# Nanobody substitutions against a Hahella TIGR02444 family protein

A tryptophan ends the chain of the target, a TIGR02444 family protein from Hahella, and its large indole ring is the landmark of a site made of acidic loops and partly hydrophobic helices. All structures and binding outcomes here come from computation, not measurement.

Target sequence: MSDKWLTYVNENLFFAKLQLQWKDTSSTVAEKQCASRAALRFLQQAYVGFLNELAEQRRIKVKVETLADLEGQLEVESPEVISMKLAAAQSDSWLAQLLKQFGEISRPRKNETPQNENIIAATSAPYAMELAVMLESMQAFINEMREHSFEW

Starting nanobody: QVQLVESGGGLVQAGGSLRLSCAASRRGSIIYAMAWFRQAPGKEREFVAKIRWRGGSTTYGDSVKGRFTISRDKGKNTVYLQMDSLKPEDTAVYYCAAKAVSTDYRVGTITEYWGQGTQVTVSS

Predicted complex (target, then binder):
């Protein structure tokens, strides 16, 4: 059995960690933004990789891109899918935050305002999970899921 | 948290039948599978039957296929084991088990829960 998806997930989580280390040591806003966006992309790739790791464990040959794709391929209930669906339904979870923040950086900005760093955009979202917390939470979730036998 | 309480055990003659029940009470957990195991004195615990909670698919241990039937009542959070054509070799303590996912979405914990067991004795 190939461990290709497990290796892919671990690699992308490690790359996300490296980007967050660069963010912490970089001196400019542009560098910090670049590192943050790269970390988000690596976290997103780790998440999608994990969906495929779960699919491969269940002999699913079709590559999946979303939680719904994985759920649609499963013939039996999956505790991992149950847990991820519960998380996705809550806006302050690591998964909901990953999907929200990755979606935000995946679209072009619109209606640029005059540049004044002292002006904060009105009505910003009240909660935004820090990427270091998101990485830690995702890693803990993946570790927990990998330790459980689905079958008796 | 899940608590499991077995009932329905007892003494029965060979060839007879018993029905075991396992009532689950839960707080902050979603059960996705339940099972029965058994352990005779001096032997290792043996898988008897399992059932997927939502879909209802079942799997049986080889020693009980065709004689035992697992079922559930989702409304009562209860799993049953109908045991027919009982043999003295079926004498054991029968344990109910459940696998559940925590509803605390931040941790995603999967936990296995066990009941205290109920004695089944089959006399010849």
């Amino acid at each position: 059995m190939s461990d290709k998806w497990l290796t892919y997930v671990n690699e992308n989580l490690f790359f996300a960690k490296l980007q967050l280390q660069w963010k912490d040591t970089s001196s400019t806003v542009a560098e910090k933004q670049c590192a943050s966006r790269a970390a988000l992309r690596f976290l997103q790739q780790a998440y999608v990789g994990f969906l495929n790791e779960l699919a491969e464990q269940r002999r699913i040959k079709v590559k999946v891109e979303t939680l719904a794709d994985l759920e649609g391929q499963l013939e039996v209930e999956s505790p991992e899918v149950i847990s991820m669906k519960l998380a996705a339904a809550q806006s302050d979870s690591w998964l909901a935050q990953l999907l929200k923040q990755f979606g935000e950086i995946s679209r072009p900005r619109k209606n640029e305002t005059p540049q004044n760093e002292n002006i904060i955009a009105a009505t910003s979202a009240p909660y935004a999970m820090e990427l270091a917390v998101m990485l830690e939470s995702m890693q803990a979730f993946i570790n927990e899921m990998r330790e459980h036998s689905f079958e008796w | 948290q899940v608590q499991l309480v077995e009932s329905g055990g007892g003494l029965v003659q060979a060839g007879g039948s018993l029905r075991l029940s396992c009532a689950a009470s839960r707080r902050g957990s979603i059960i996705y599978a339940m099972a029965w195991f058994r352990q005779a004195p001096g032997k290792e615990r043996e898988f008897v039957a399992k059932i997927r909670w939502r879909g209802g698919s079942t799997t049986y241990g080889d020693s009980v296929k065709g004689r035992f039937t697992i079922s559930r009542d989702k409304g009562k959070n209860t799993v049953y084991l109908q045991m027919d054509s009982l043999k003295p070799e079926d004498t054991a303590v029968y344990y109910c088990a459940a696998k559940a996912v925590s509803t605390d979405y931040r941790v995603g914990t999967i936990t296995e829960y066990w009941g205290q067991g109920t004695q089944v004795t089959v006399s010849s």

Numbering is sequential along each chain, not an antibody scheme. Initially, binder Ala33, Ala35, Phe37, Lys50, Ala97, Lys99 and Glu112 surround target Trp152. The binder's CDR2 loop meets target Val76 and Glu77, while CDR3 lies along the helix from Pro79 to Leu86. Each candidate alters the parent sequence, the best binder so far.

Candidate 1. Problem: Would you expect Ala35 to Ile, Val101 to Ser and Tyr105 to Asn to loosen the binder's hold? Solution: Yes, the predicted hold loosens, and the parent stays. In the parent, Ala35 touches target Trp152, Val101 covers target Pro79, Ile82 and Ser83, and Tyr105 hydrogen-bonds to target Asp92. The candidate cannot be placed reliably, so lost packing is only a possible cause.

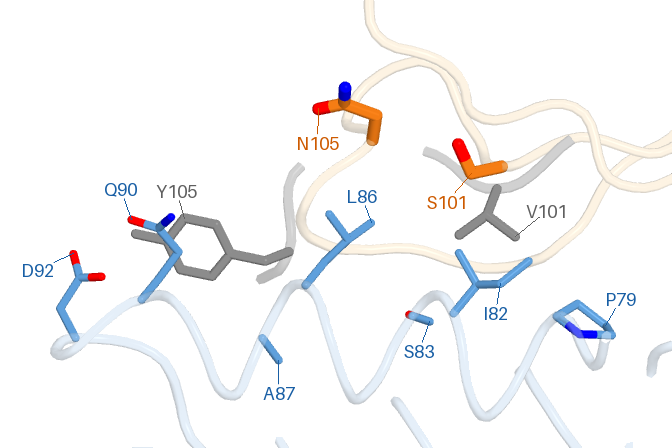
Tyr105 to Asn and Val101 to Ser, overlaid on the parent pose near target Pro79, Ile82 and Asp92, with old side chains gray, new ones orange and target residues blue. Each close-up shows one of several predicted models, with close polar atoms joined by dashes; the text goes by what most predictions agree on, which may be fewer bonds.

Candidate 2. Problem: State how Ala33 to Leu and Ala97 to Gly alter the interaction. Solution: The modelled interaction is enhanced, and both substitutions carry forward. Both alanines rest against target Trp152; Leu33 keeps that contact, while Gly97 only grazes the ring. Redistributing bulk may suit the indole, though neither change is tested alone.

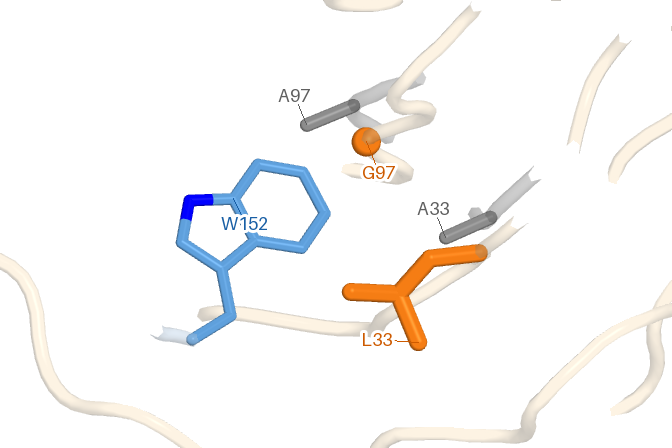
Ala33 to Leu and Ala97 to Gly beside target Trp152.

Candidate 3. Problem: Predict the effect of Thr103 to Ser and Tyr105 to Phe on complex formation. Solution: It is predicted to be disfavoured, so the parent stands. Position 103 loses its faint touch on target Leu86. Phe105, lacking a hydroxyl, gives up the bond to target Asp92 and merely brushes Gln90. New contacts from binder Tyr32 and Leu33 apparently do not compensate.

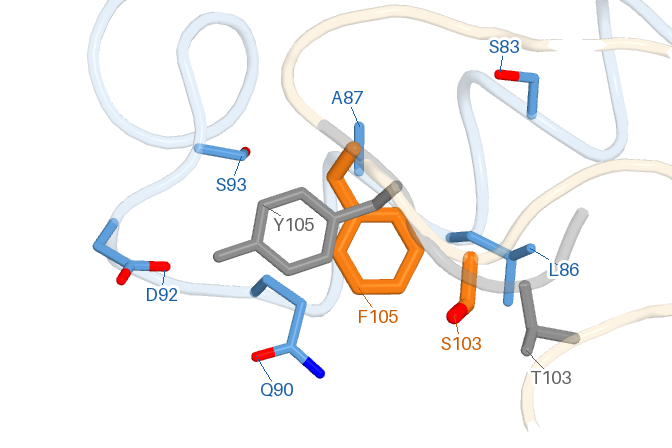
Tyr105 to Phe and Thr103 to Ser near target Leu86, Gln90 and Asp92.

Candidate 4. Problem: Would one anticipate weaker predicted binding with Arg54 to Lys, Gly97 to Gln and Val101 to Thr? Solution: Yes, much weaker binding is predicted, and the candidate is dropped. No dependable pose emerges. Possible costs include disturbing Arg54's salt bridge to target Glu77, crowding target Trp152 with glutamine, and bringing a hydroxyl into Val101's largely nonpolar contact.

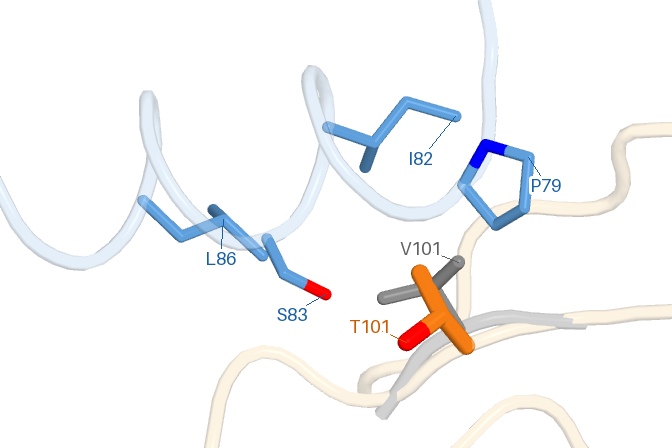
Val101 to Thr, overlaid on the parent pose near target Pro79, Ile82 and Ser83.

Candidate 5. Problem: Would you expect Tyr32 to Arg, Leu33 to Met and Val101 to Leu to loosen the hold? Solution: Yes, the computed hold loosens greatly, and the parent remains. Tyr32 and Val101 normally meet target Pro79, and Leu33 meets target Trp152. Added charge or bulk may fit poorly there, but the new arrangement is uncertain.

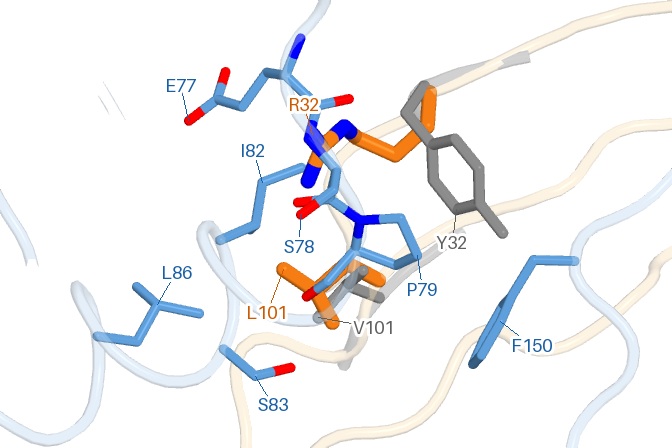
Tyr32 to Arg and Val101 to Leu, overlaid on the parent pose around target Pro79 and Ile82.

Candidate 6. Problem: State how Gly55 to Ser, Tyr105 to Lys and Arg106 to Lys alter the interaction. Solution: The predicted interaction is enhanced, making this the parent sequence. Ser55 hydrogen-bonds to target Glu77 through backbone and side chain, where glycine has no lasting contact. Neither lysine engages the target steadily, so Tyr105's contacts disappear. Meanwhile, binder Tyr32 bonds to the backbone of target Phe150, and binder Val107 settles against target Leu86 and Gln90. These gains plausibly outweigh the loss.

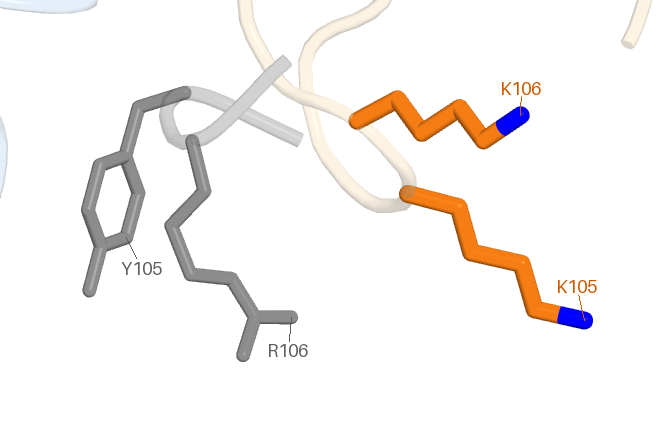
Tyr105 to Lys and Arg106 to Lys, with the earlier binder overlaid on the new pose and no target residue close enough to draw.

Candidate 7. Problem: Predict the effect of Val101 to Ser and Ser102 to Leu on complex formation. Solution: It is predicted to be strongly disfavoured, and neither is kept. Val101 spans target Pro79, Ile82, Ser83 and Leu86, whereas Ser102 just reaches Leu86. A small polar residue at 101 probably covers this patch poorly, although no reliable structure confirms it.

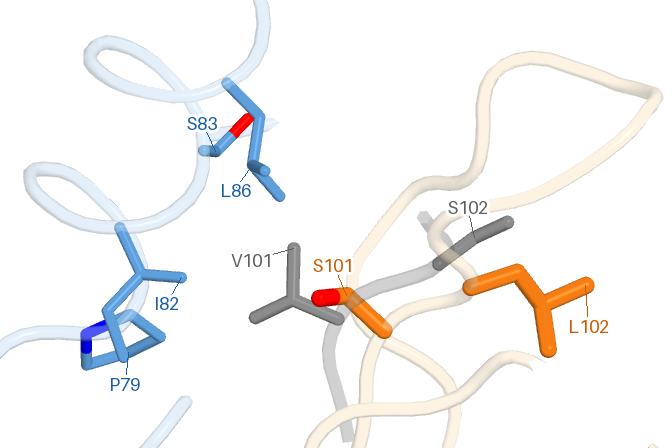
Val101 to Ser and Ser102 to Leu, overlaid on the parent pose near target Ile82 and Leu86.

Candidate 8. Problem: Would one anticipate weaker modelled binding with Lys50 to Leu, Lys99 to Leu and Val101 to Ile? Solution: Yes, the modelled binding is far weaker, leaving the parent in place. Both lysines flank target Trp152, with Lys50 bonding to its backbone and Lys99 to that of target Ser149. Leucine side chains cannot make those bonds, and isoleucine may crowd the target helix. The pose is too uncertain to separate these explanations.

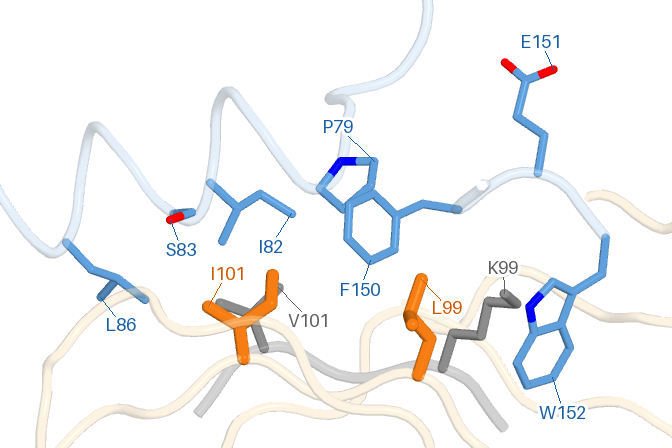
Val101 to Ile and Lys99 to Leu near target Pro79, Phe150 and Trp152.

Candidate 9. Problem: Would you expect Leu33 to Ala, Ser55 to Glu and Gly108 to His to loosen the hold? Solution: Yes, the modelled hold is much looser, and all are discarded. Ala33 still touches target Trp152, Glu55 meets target Val76 and Glu77, and His108 trades a backbone bond to target Ser83 for helix packing and a bond to Gln90. Binder Lys106 even gains a salt bridge to target Asp92. However, binder Tyr32, Lys50 and Trp53 lose hydrogen bonds to target Phe150, Trp152 and Glu77, respectively. Those losses, and repulsion between neighbouring glutamates, may dominate.

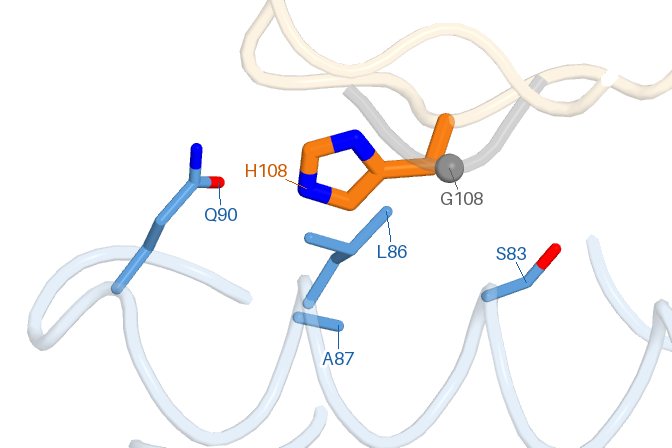
Gly108 to His beside target Ser83, Leu86, Ala87 and Gln90.

Candidate 10. Problem: State how Lys50 to Ile and Arg52 to Glu alter the interaction. Solution: The computed interaction is sharply diminished, so the parent is retained. Isoleucine cannot reproduce Lys50's bond to target Trp152, and glutamate reverses the charge that pairs Arg52 with target Glu151. Repulsion is plausible, though no trustworthy pose shows it.

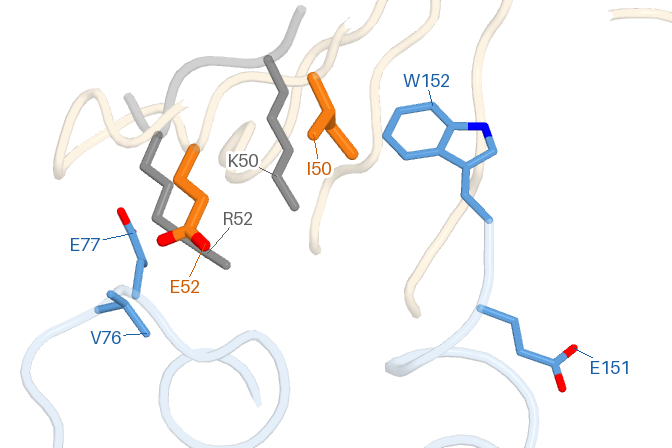
Arg52 to Glu and Lys50 to Ile near target Glu151 and Trp152.

Candidate 11. Problem: Predict the effect of Arg52 to Tyr on complex formation. Solution: It is predicted to be strongly favoured, and Tyr52 joins the parent sequence. Arginine contacts target Val76 and forms a salt bridge with Glu151. Tyrosine lies against both Val76 and Glu77 and hydrogen-bonds to Glu151, while binder Tyr32 gains contact with target Ile82. This lone substitution earns the credit, probably because a rigid ring packs better while retaining a hydrogen-bond donor.

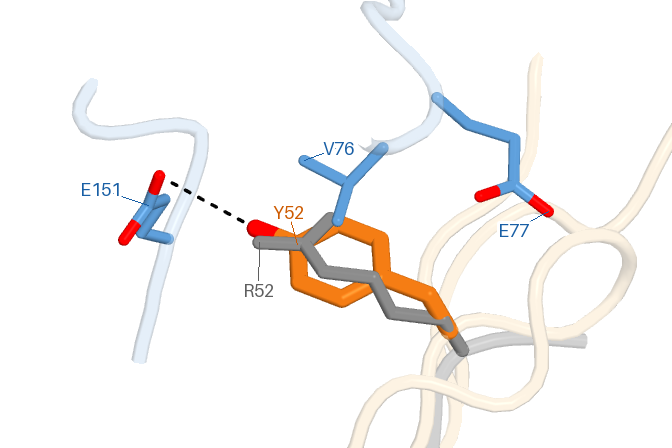
Arg52 to Tyr among target Val76, Glu77 and Glu151.

Candidate 12. Problem: Would one anticipate weaker computed binding with Val101 to Pro, Val107 to Ser and Ile110 to Pro? Solution: Yes, the computed binding is much weaker, and the parent stays. Val101 and Ile110 share target Pro79, and Val107 covers target Leu86 and Gln90. Prolines may distort CDR3 while serine removes nonpolar surface, but the resulting contacts are unresolved.

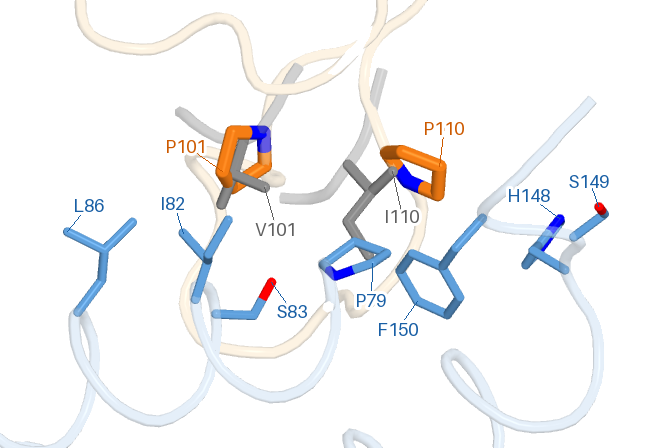
Val101 to Pro and Ile110 to Pro near target Pro79, Ile82 and His148.

Candidate 13. Problem: Would you expect Tyr52 to Asp, Arg54 to Ser and Val101 to Gly to loosen the hold? Solution: Yes, the predicted hold loosens greatly, and none carries forward. Tyr52 and Arg54 both lean on target Glu77, and Val101 on the target helix. Shrinking all three and adding negative charge probably hurts, though the candidate has no convincing placement.

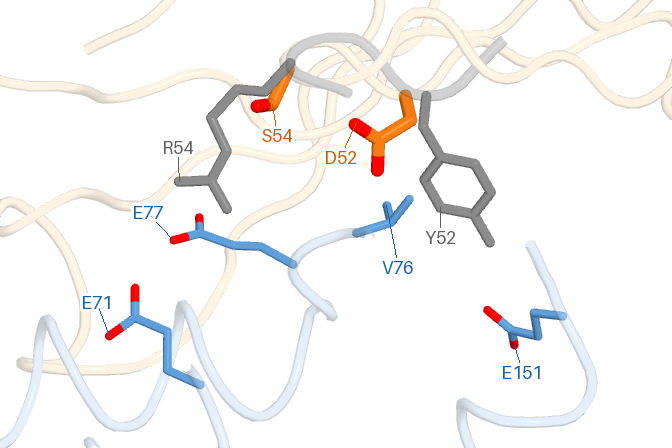
Tyr52 to Asp and Arg54 to Ser near target Val76, Glu77 and Glu151.

Candidate 14. Problem: State how Ile110 to Ser alters the interaction. Solution: The modelled interaction is diminished, so isoleucine stays. Ile110 sits against target Pro79 and Met145, whereas serine only skims Pro79. Binder Val107 also loses target Leu86 and Gln90, and binder Gly108 loses its bond to target Ser83, suggesting that the hydrophobic side chain steadies this stretch of CDR3.

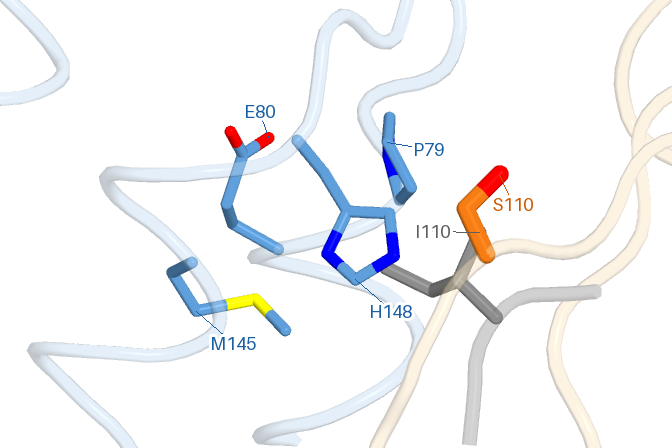
Ile110 to Ser beside target Pro79 and Met145.

Candidate 15. Problem: Predict the effect of Leu33 to Ala and Ser55 to Gly on complex formation. Solution: It is predicted to be disfavoured, and the parent remains. Leu33 contacts target Glu151 and Trp152, but alanine scarcely reaches Trp152. Gly55 keeps only the backbone bond to target Glu77, and binder Tyr52 loses its bond to target Glu151. Either reversion, or both, could be responsible.

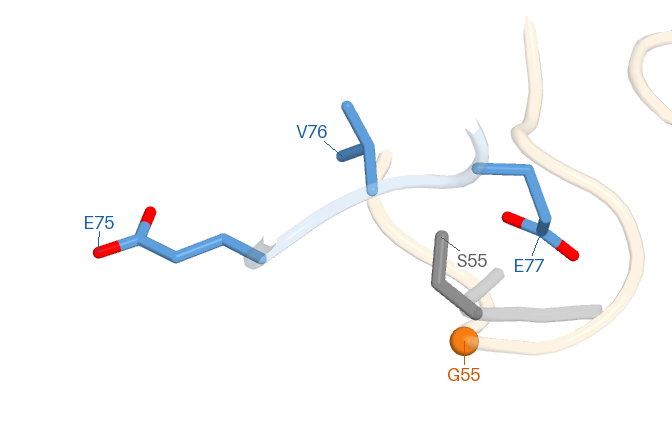
Ser55 to Gly near target Glu75, Val76 and Glu77.

Candidate 16. Problem: Would one anticipate weaker predicted binding with Tyr52 to Glu? Solution: Yes, far weaker binding is predicted, so tyrosine is kept. Glu52 hardly meets target Val76 and loses Glu77 and Glu151, probably repelled by them. Binder Tyr32 also loses its contact with target Ile82 and bond to Phe150, and binder Arg54 loses its backbone bond to target Glu77.

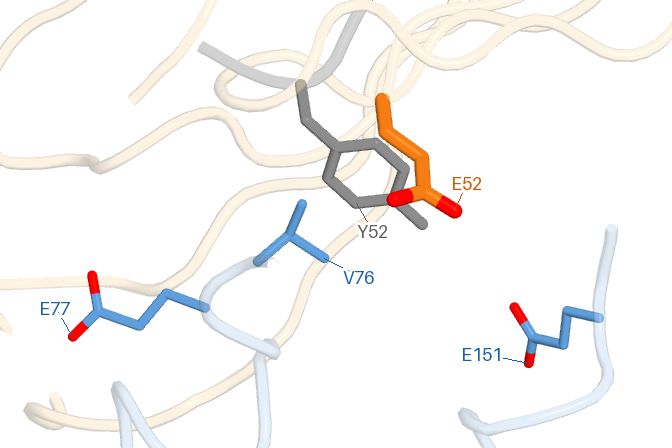
Tyr52 to Glu among target Val76, Glu77 and Glu151.

The best design is candidate 11, predicted to bind far better than the start, with a confidently modelled interface. It carries Ala33 to Leu, Arg52 to Tyr, Gly55 to Ser, Ala97 to Gly, Tyr105 to Lys and Arg106 to Lys.

Final sequence: QVQLVESGGGLVQAGGSLRLSCAASRRGSIIYLMAWFRQAPGKEREFVAKIYWRSGSTTYGDSVKGRFTISRDKGKNTVYLQMDSLKPEDTAVYYCGAKAVSTDKKVGTITEYWGQGTQVTVSS

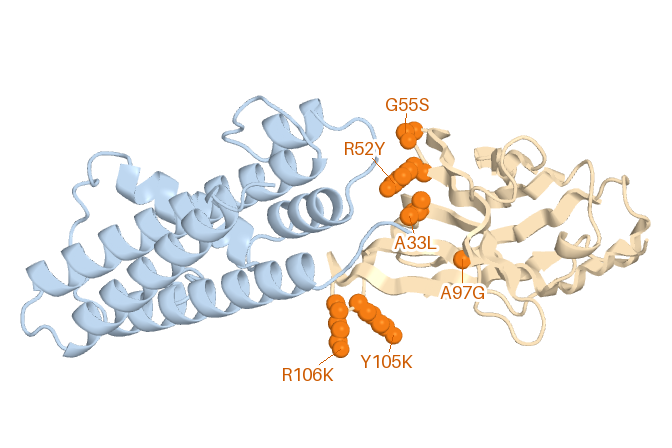
The whole final complex, with the target pale blue, the binder pale orange and side chains that differ from the start as orange spheres.

The predictions favour a binder that engages three areas. Around target Trp152, they favour a pocket of nonpolar and aromatic walls, including binder Leu33, Ala35, Phe37 and Trp114, with little bulk at 97. Binder Tyr32, Lys50 and Lys99 add hydrogen bonds to the backbone of the target's tail.

At target Val76, Glu77 and Glu151, they favour neutral hydrogen-bond donors: tyrosine at binder position 52, the clearest single gain, and serine at 55. Acidic residues are best avoided here, since every candidate with one at either position is predicted to bind far worse.

Along the target helices, they favour hydrophobic side chains at binder Val101, Val107 and Ile110, while Tyr105 can be given up when other contacts form. Only Ile110 is tested alone in this area. Every candidate replacing Val101, Lys50 or Lys99 fares worse, always alongside other substitutions, so the cautious choice is to keep the compact valine and both lysines.